Side-chain replacements in a nanobody against a UPF0102 protein

The target was the UPF0102 protein ENQ61_04885 from Chloroflexota.

Target sequence: MANTKSTKHTPNKHHTGQRGETAAAAYLQANGYTIVGMNWRCKVGEIDIIARAADGLYVFVEVRTRESIDTAFESVTPHKREKMIRAAYAYADIHPDADENWRIDVIAVVLTLDQPIIQHVQDALDW

Starting nanobody, numbered sequentially along its chain: DVQLVESGGGLVQPGGSLRLSCAASESVSSLGYLAWYRQGPGEQRELVAVIMRKGTTRYADSVKGRFTISRDNAKNMVYLLMSNLRPEDTAVYYCNRIDEDPWGQGTQVTVSS

All structures and binding outcomes were computed predictions, not laboratory measurements.

1. Versus the starting design, a candidate changing valine 50 to methionine and arginine 58 to leucine was predicted to bind far worse. Both original CDR2 residues had packed against target Trp127, with Val50 also touching target Tyr89 and Arg58 hydrogen-bonding to the Trp127 backbone. Leucine cannot make that bond, but no reliable complex emerged to distinguish the two effects.

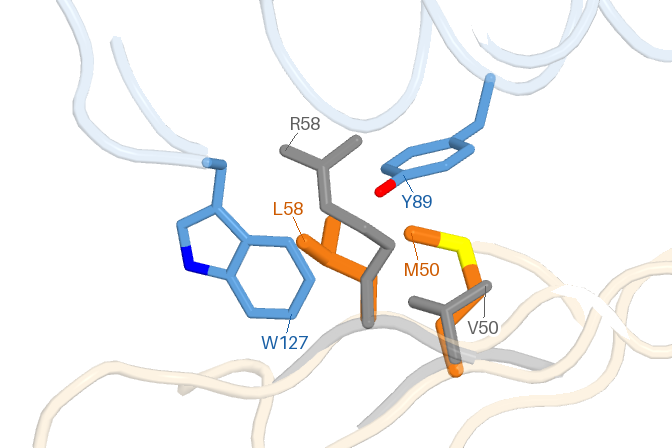
Valine 50 to methionine and arginine 58 to leucine, overlaid on the earlier pose near target Tyr89 and Trp127, with old side chains gray, new ones orange and target residues blue. Dashes in these pictures mark polar contacts in a single prediction; some don't hold up in repeat predictions, and the text doesn't count them.

2. Changing threonine 56 to lysine and arginine 58 to lysine rendered the binder more potent than the starting design in the prediction. The lysines packed against target Glu100 and Trp127, respectively, without their predecessors' hydrogen bonds. Added positive charge near Glu100 may have helped. Both replacements were carried forward.

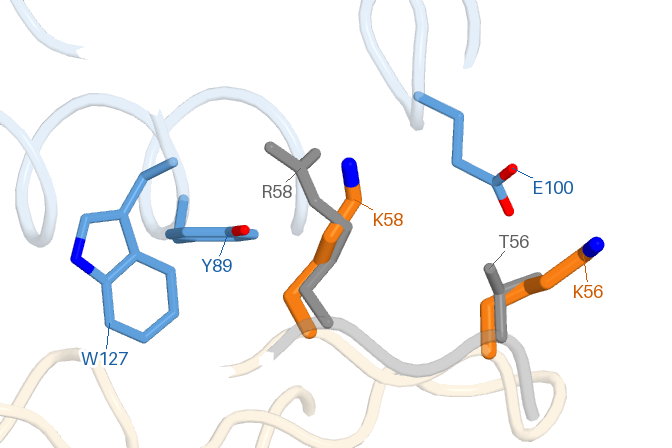
Threonine 56 and arginine 58 to lysine, with target Tyr89, Glu100 and Trp127.

3. With methionine 52 to glycine and lysine 56 to arginine, predicted affinity fell relative to the best design so far. Arg56 formed a salt bridge with target Glu100, but glycine, lacking a side chain, gave up methionine's packing on target Tyr89 and Glu100. Binder Tyr37 and Ile98 also lost hydrogen bonds to target Arg86.

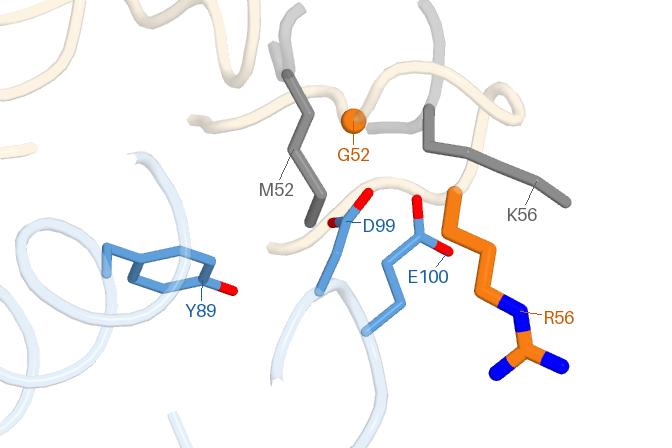
Methionine 52 to glycine and lysine 56 to arginine, with target Tyr89, Asp99 and Glu100.

4. Versus the best design so far, changing isoleucine 98 to glutamate and aspartate 99 to tryptophan gave far worse predicted binding. In CDR3, Ile98 had packed against target Arg86 and Tyr89, whereas binder Asp99 had only grazed the target. Charge in a packing site or added bulk beside it could have been responsible, but the complex was too uncertain to tell.

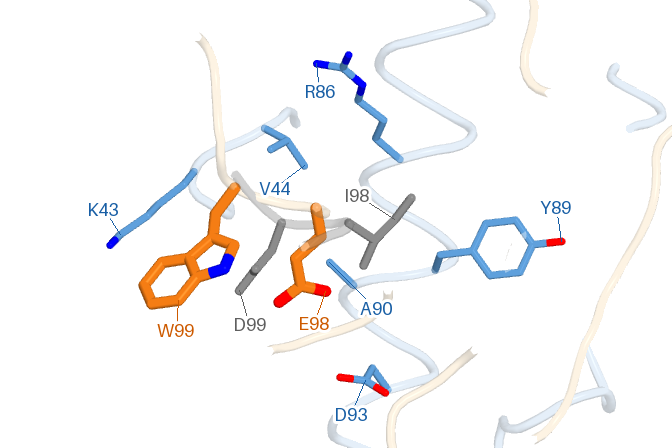
Isoleucine 98 to glutamate and aspartate 99 to tryptophan, with target Lys43, Arg86 and Tyr89.

5. Changing tyrosine 33 to phenylalanine and lysine 56 to tyrosine was predicted to leave the binder far less potent than the best design so far. The pair removed a CDR1 hydroxyl that had hydrogen-bonded to target Asp99 and a positive charge beside target Glu100. No dependable binding arrangement was found.

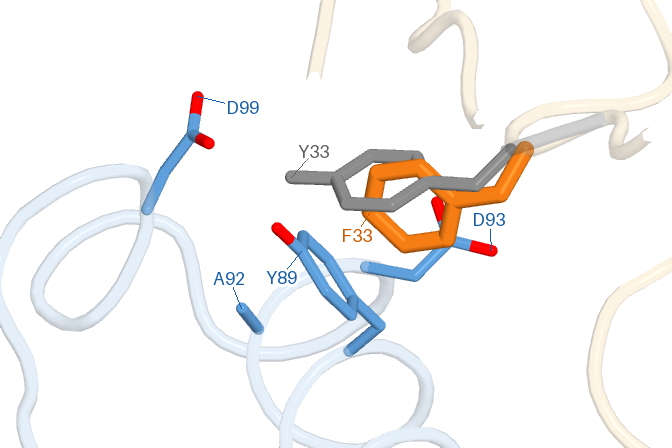
Tyrosine 33 to phenylalanine, overlaid on the earlier pose near target Tyr89, Asp93 and Asp99.

6. For the candidate with methionine 52 to asparagine and arginine 97 to glutamate, predicted affinity rose above that of the best design so far. Asn52 traded packing on target Tyr89 and Glu100 for a hydrogen bond to target Asp99, a natural partner for an amide. Position 97 in CDR3 made no lasting target contact in either form, so any contribution was presumably indirect. Both replacements were retained.

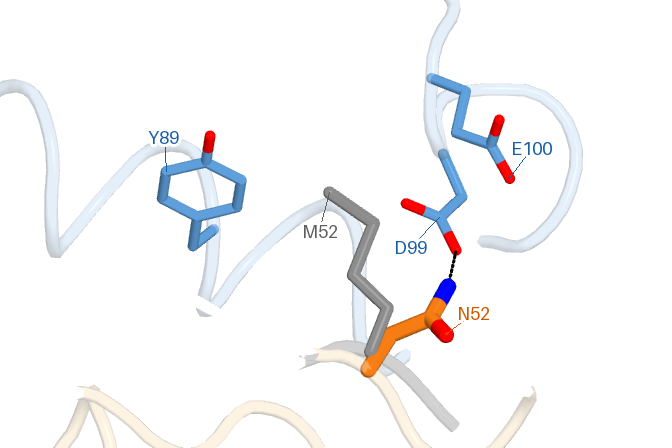
Methionine 52 to asparagine, with target Tyr89, Asp99 and Glu100.

7. Against the best design so far, changing glycine 32 to lysine and tyrosine 33 to aspartate was predicted to give far worse binding. Lys32 found no stable partner. Asp33 merely brushed target Tyr89, losing the ring's packing and its hydrogen bond to target Asp99. A short, negative side chain probably suited this acidic patch poorly.

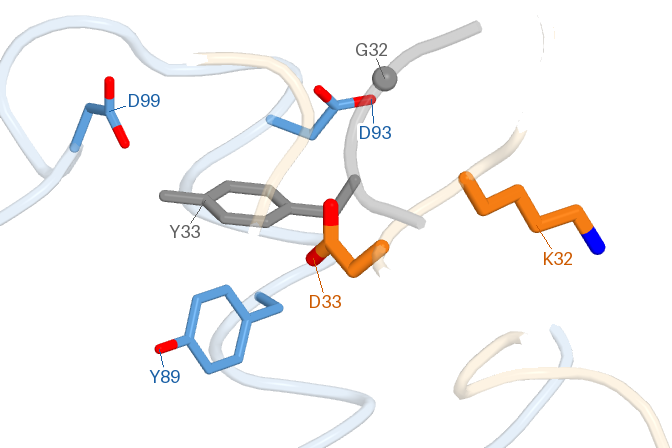
Glycine 32 to lysine and tyrosine 33 to aspartate, with target Tyr89, Asp93 and Asp99.

8. Changing tyrosine 33 to phenylalanine and glutamate 97 to arginine made the modelled binder less potent than the best design so far. Phe33 preserved the packing but could not hydrogen-bond to target Asp99. Arg97 had no steady target contact, yet in the binder's framework Tyr37 lost its hydrogen bond to target Arg86, and Arg45 its salt bridge with target Glu82.

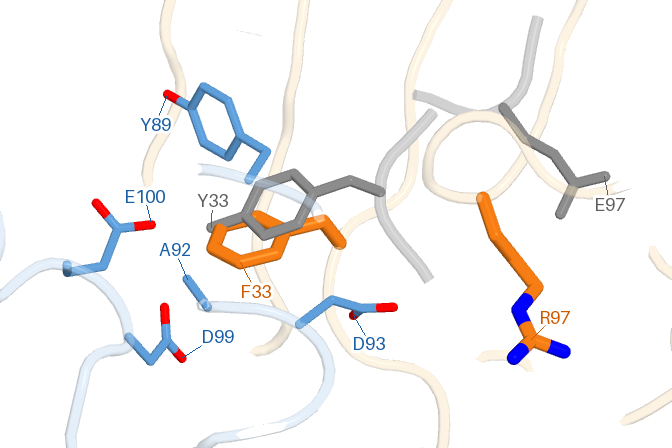
Tyrosine 33 to phenylalanine and glutamate 97 to arginine, with target Tyr89, Asp93 and Asp99.

9. With glycine 32 to asparagine and tyrosine 33 to phenylalanine, predicted affinity fell below that of the best design so far. Asn32 gained a hydrogen bond to target Asp93, but position 33 again lost its bond to target Asp99. This recurring loss suggested that a ring alone was insufficient there.

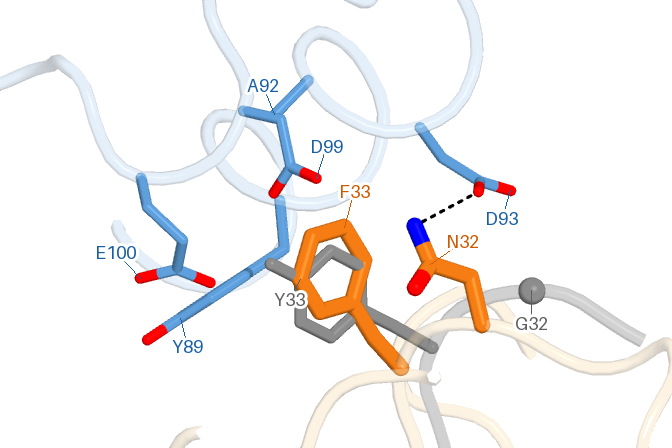
Glycine 32 to asparagine and tyrosine 33 to phenylalanine, with target Tyr89, Asp93 and Asp99.

10. Versus the best design so far, a candidate changing lysine 58 to arginine and tyrosine 59 to histidine was predicted to bind about equally well. Arg58 still packed against target Trp127, though without the backbone hydrogen bond that Lys58 had acquired. Position 59 only skimmed Trp127 in either form. Neither replacement was kept.

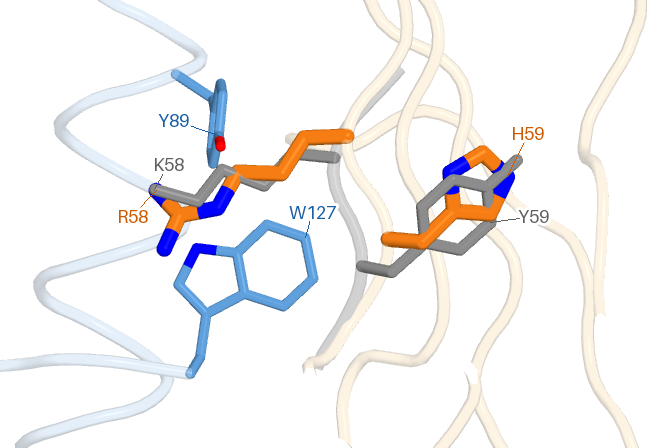
Lysine 58 to arginine and tyrosine 59 to histidine, with target Tyr89 and Trp127.

11. Changing isoleucine 98 to methionine and glutamate 100 to tryptophan was expected to render the binder far less potent than the best design so far. The pair exchanged a branched side chain on target Arg86 and Tyr89 for a flexible one, and removed the charge that had paired with target Lys43. No trustworthy complex was obtained, leaving the cause unresolved.

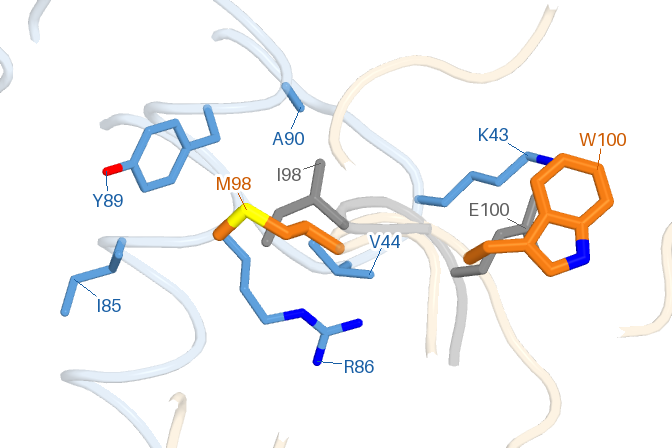
Isoleucine 98 to methionine and glutamate 100 to tryptophan, overlaid on the earlier pose near target Lys43, Arg86 and Tyr89.

12. For the candidate with tyrosine 33 to valine and lysine 56 to aspartate, predicted affinity fell far below that of the best design so far. Val33 touched target Tyr89 and Asp93 but no longer reached target Asp99. Lys56 had by then formed a salt bridge with target Glu100, whereas Asp56 placed a negative charge beside both acids, probably causing repulsion.

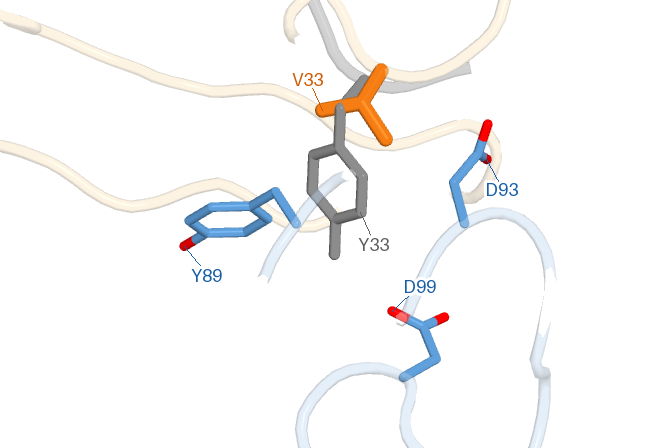
Tyrosine 33 to valine, with target Tyr89, Asp93 and Asp99.

13. Compared with the best design so far, changing lysine 58 to tyrosine and isoleucine 98 to glutamine gave far worse predicted binding. The nanobody shifted on the target. Tyr58 left target Trp127 for Ile85 and Tyr89, while Gln98 abandoned target Arg86 and Tyr89 to hydrogen-bond with Asp93. The new contacts apparently could not make up for the old.

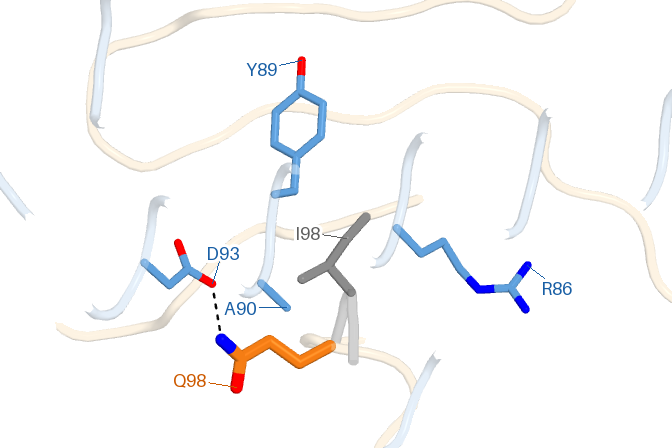
Isoleucine 98 to glutamine, with target Arg86, Tyr89 and Asp93.

14. Changing asparagine 52 to aspartate and isoleucine 98 to phenylalanine was predicted to make the binder far less potent than the best design so far. Aspartate could not donate asparagine's hydrogen bond to target Asp99, and phenylalanine may have crowded target Arg86 and Tyr89. Without a credible complex, both explanations remained tentative.

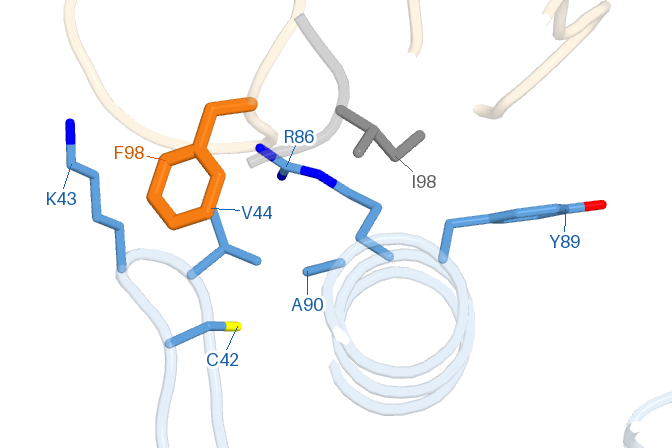
Isoleucine 98 to phenylalanine, overlaid on the earlier pose near target Arg86 and Tyr89.

15. With arginine 53 to tyrosine and aspartate 101 to glutamate, predicted affinity dropped far below that of the best design so far. Arg53 in CDR2 had only lightly touched target Asp93, while Asp101 in CDR3 had formed salt bridges with target Lys83 and Arg86. No reliable arrangement emerged, and the old contacts did not explain so large a loss.

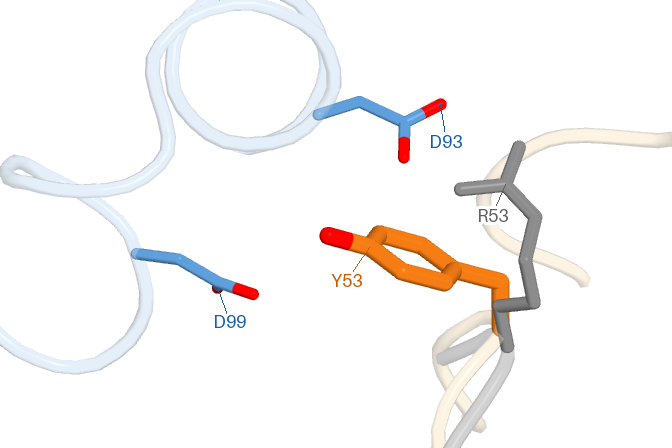
Arginine 53 to tyrosine, overlaid on the earlier pose near target Asp93 and Asp99.

16. Versus the best design so far, a candidate changing lysine 58 to arginine and glutamate 97 to arginine was predicted to bind worse. Arg58 packed against target Tyr89 and Trp127 but lacked lysine's hydrogen bond. As in candidate 8, binder Tyr37 and Arg45 lost contacts with target Arg86 and Glu82. Because Arg58 had been tolerated in candidate 10, an indirect effect of Arg97 seemed the likelier cause.

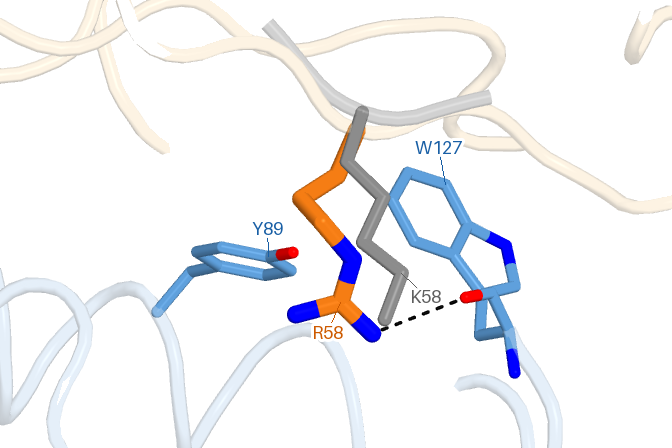
Lysine 58 to arginine, with target Tyr89 and Trp127.

17. Changing tyrosine 33 to histidine and tyrosine 59 to phenylalanine was predicted to render the binder more potent than the best design so far. His33 packed against target Tyr89 and Asp93, kept the hydrogen bond to target Asp99, and added bonds to Asp93. Phe59, like tyrosine, only grazed target Trp127. The polar histidine ring was thus the more plausible contributor, although it was not tested alone. Both replacements were carried forward.

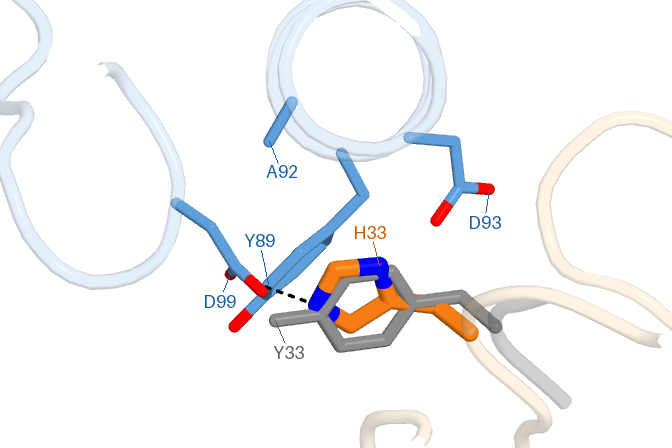
Tyrosine 33 to histidine, with target Tyr89, Asp93 and Asp99.

18. For the candidate with lysine 56 to arginine and aspartate 101 to glutamate, predicted affinity stayed about level with the best design so far. Arg56 added a salt bridge to its packing on target Glu100, and Glu101 preserved the salt bridge with target Arg86. Neither charge-conserving replacement was kept, but tolerance of Glu101 here cast suspicion on Tyr53 in candidate 15.

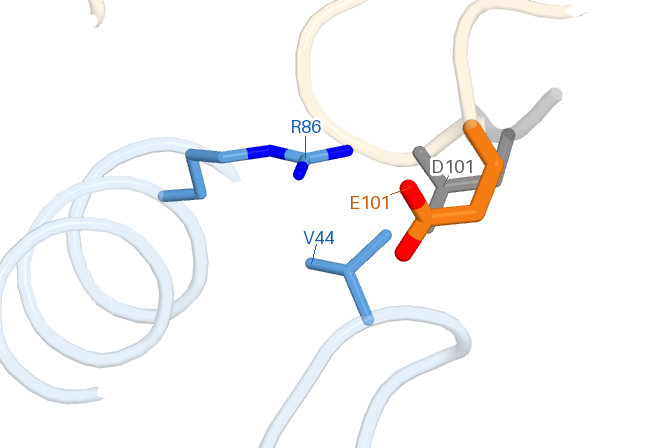
Aspartate 101 to glutamate, with target Val44 and Arg86.

Candidate 17 was the best overall, with a confidently modelled interface and far better predicted binding than the start. It carried His33, Asn52, Lys56, Lys58, Phe59 and Glu97.

Final sequence: DVQLVESGGGLVQPGGSLRLSCAASESVSSLGHLAWYRQGPGEQRELVAVINRKGKTKFADSVKGRFTISRDNAKNMVYLLMSNLRPEDTAVYYCNEIDEDPWGQGTQVTVSS

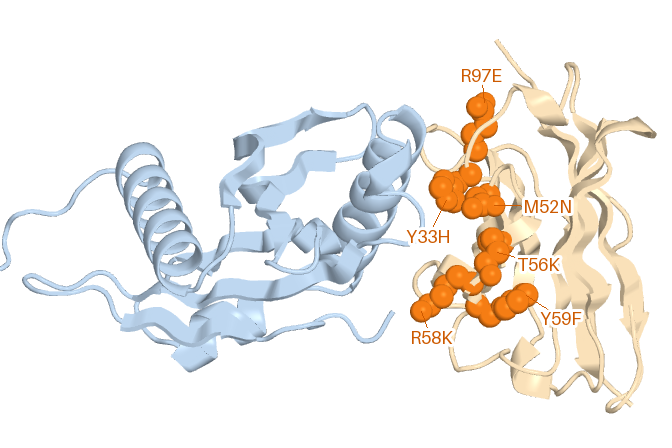
The final complex, with the target pale blue, the binder pale orange and side chains differing from the start as orange spheres.

Because the replacements came in pairs, individual preferences remained inferences. Facing the target's acidic Asp93, Asp99 and Glu100, the predictions favored hydrogen-bond donors and positive charge on the binder: a polar ring such as histidine at 33, asparagine at 52, and lysine or arginine at 56. Around target Tyr89 and Trp127, they favored binder Leu47, Val50 and a long basic side chain at 58.

Target Arg86 was held by binder Tyr37, Ile98 and an acidic residue at 101, while binder Glu100 paired with target Lys43 and binder Arg45 with target Glu82. Glutamate was preferred to arginine at binder position 97, despite making no steady contact. The predictions argued against placing acids at binder positions 33, 52 or 56, removing the hydrogen-bonding ring at 33, or replacing Ile98, since every candidate that altered this isoleucine fared far worse.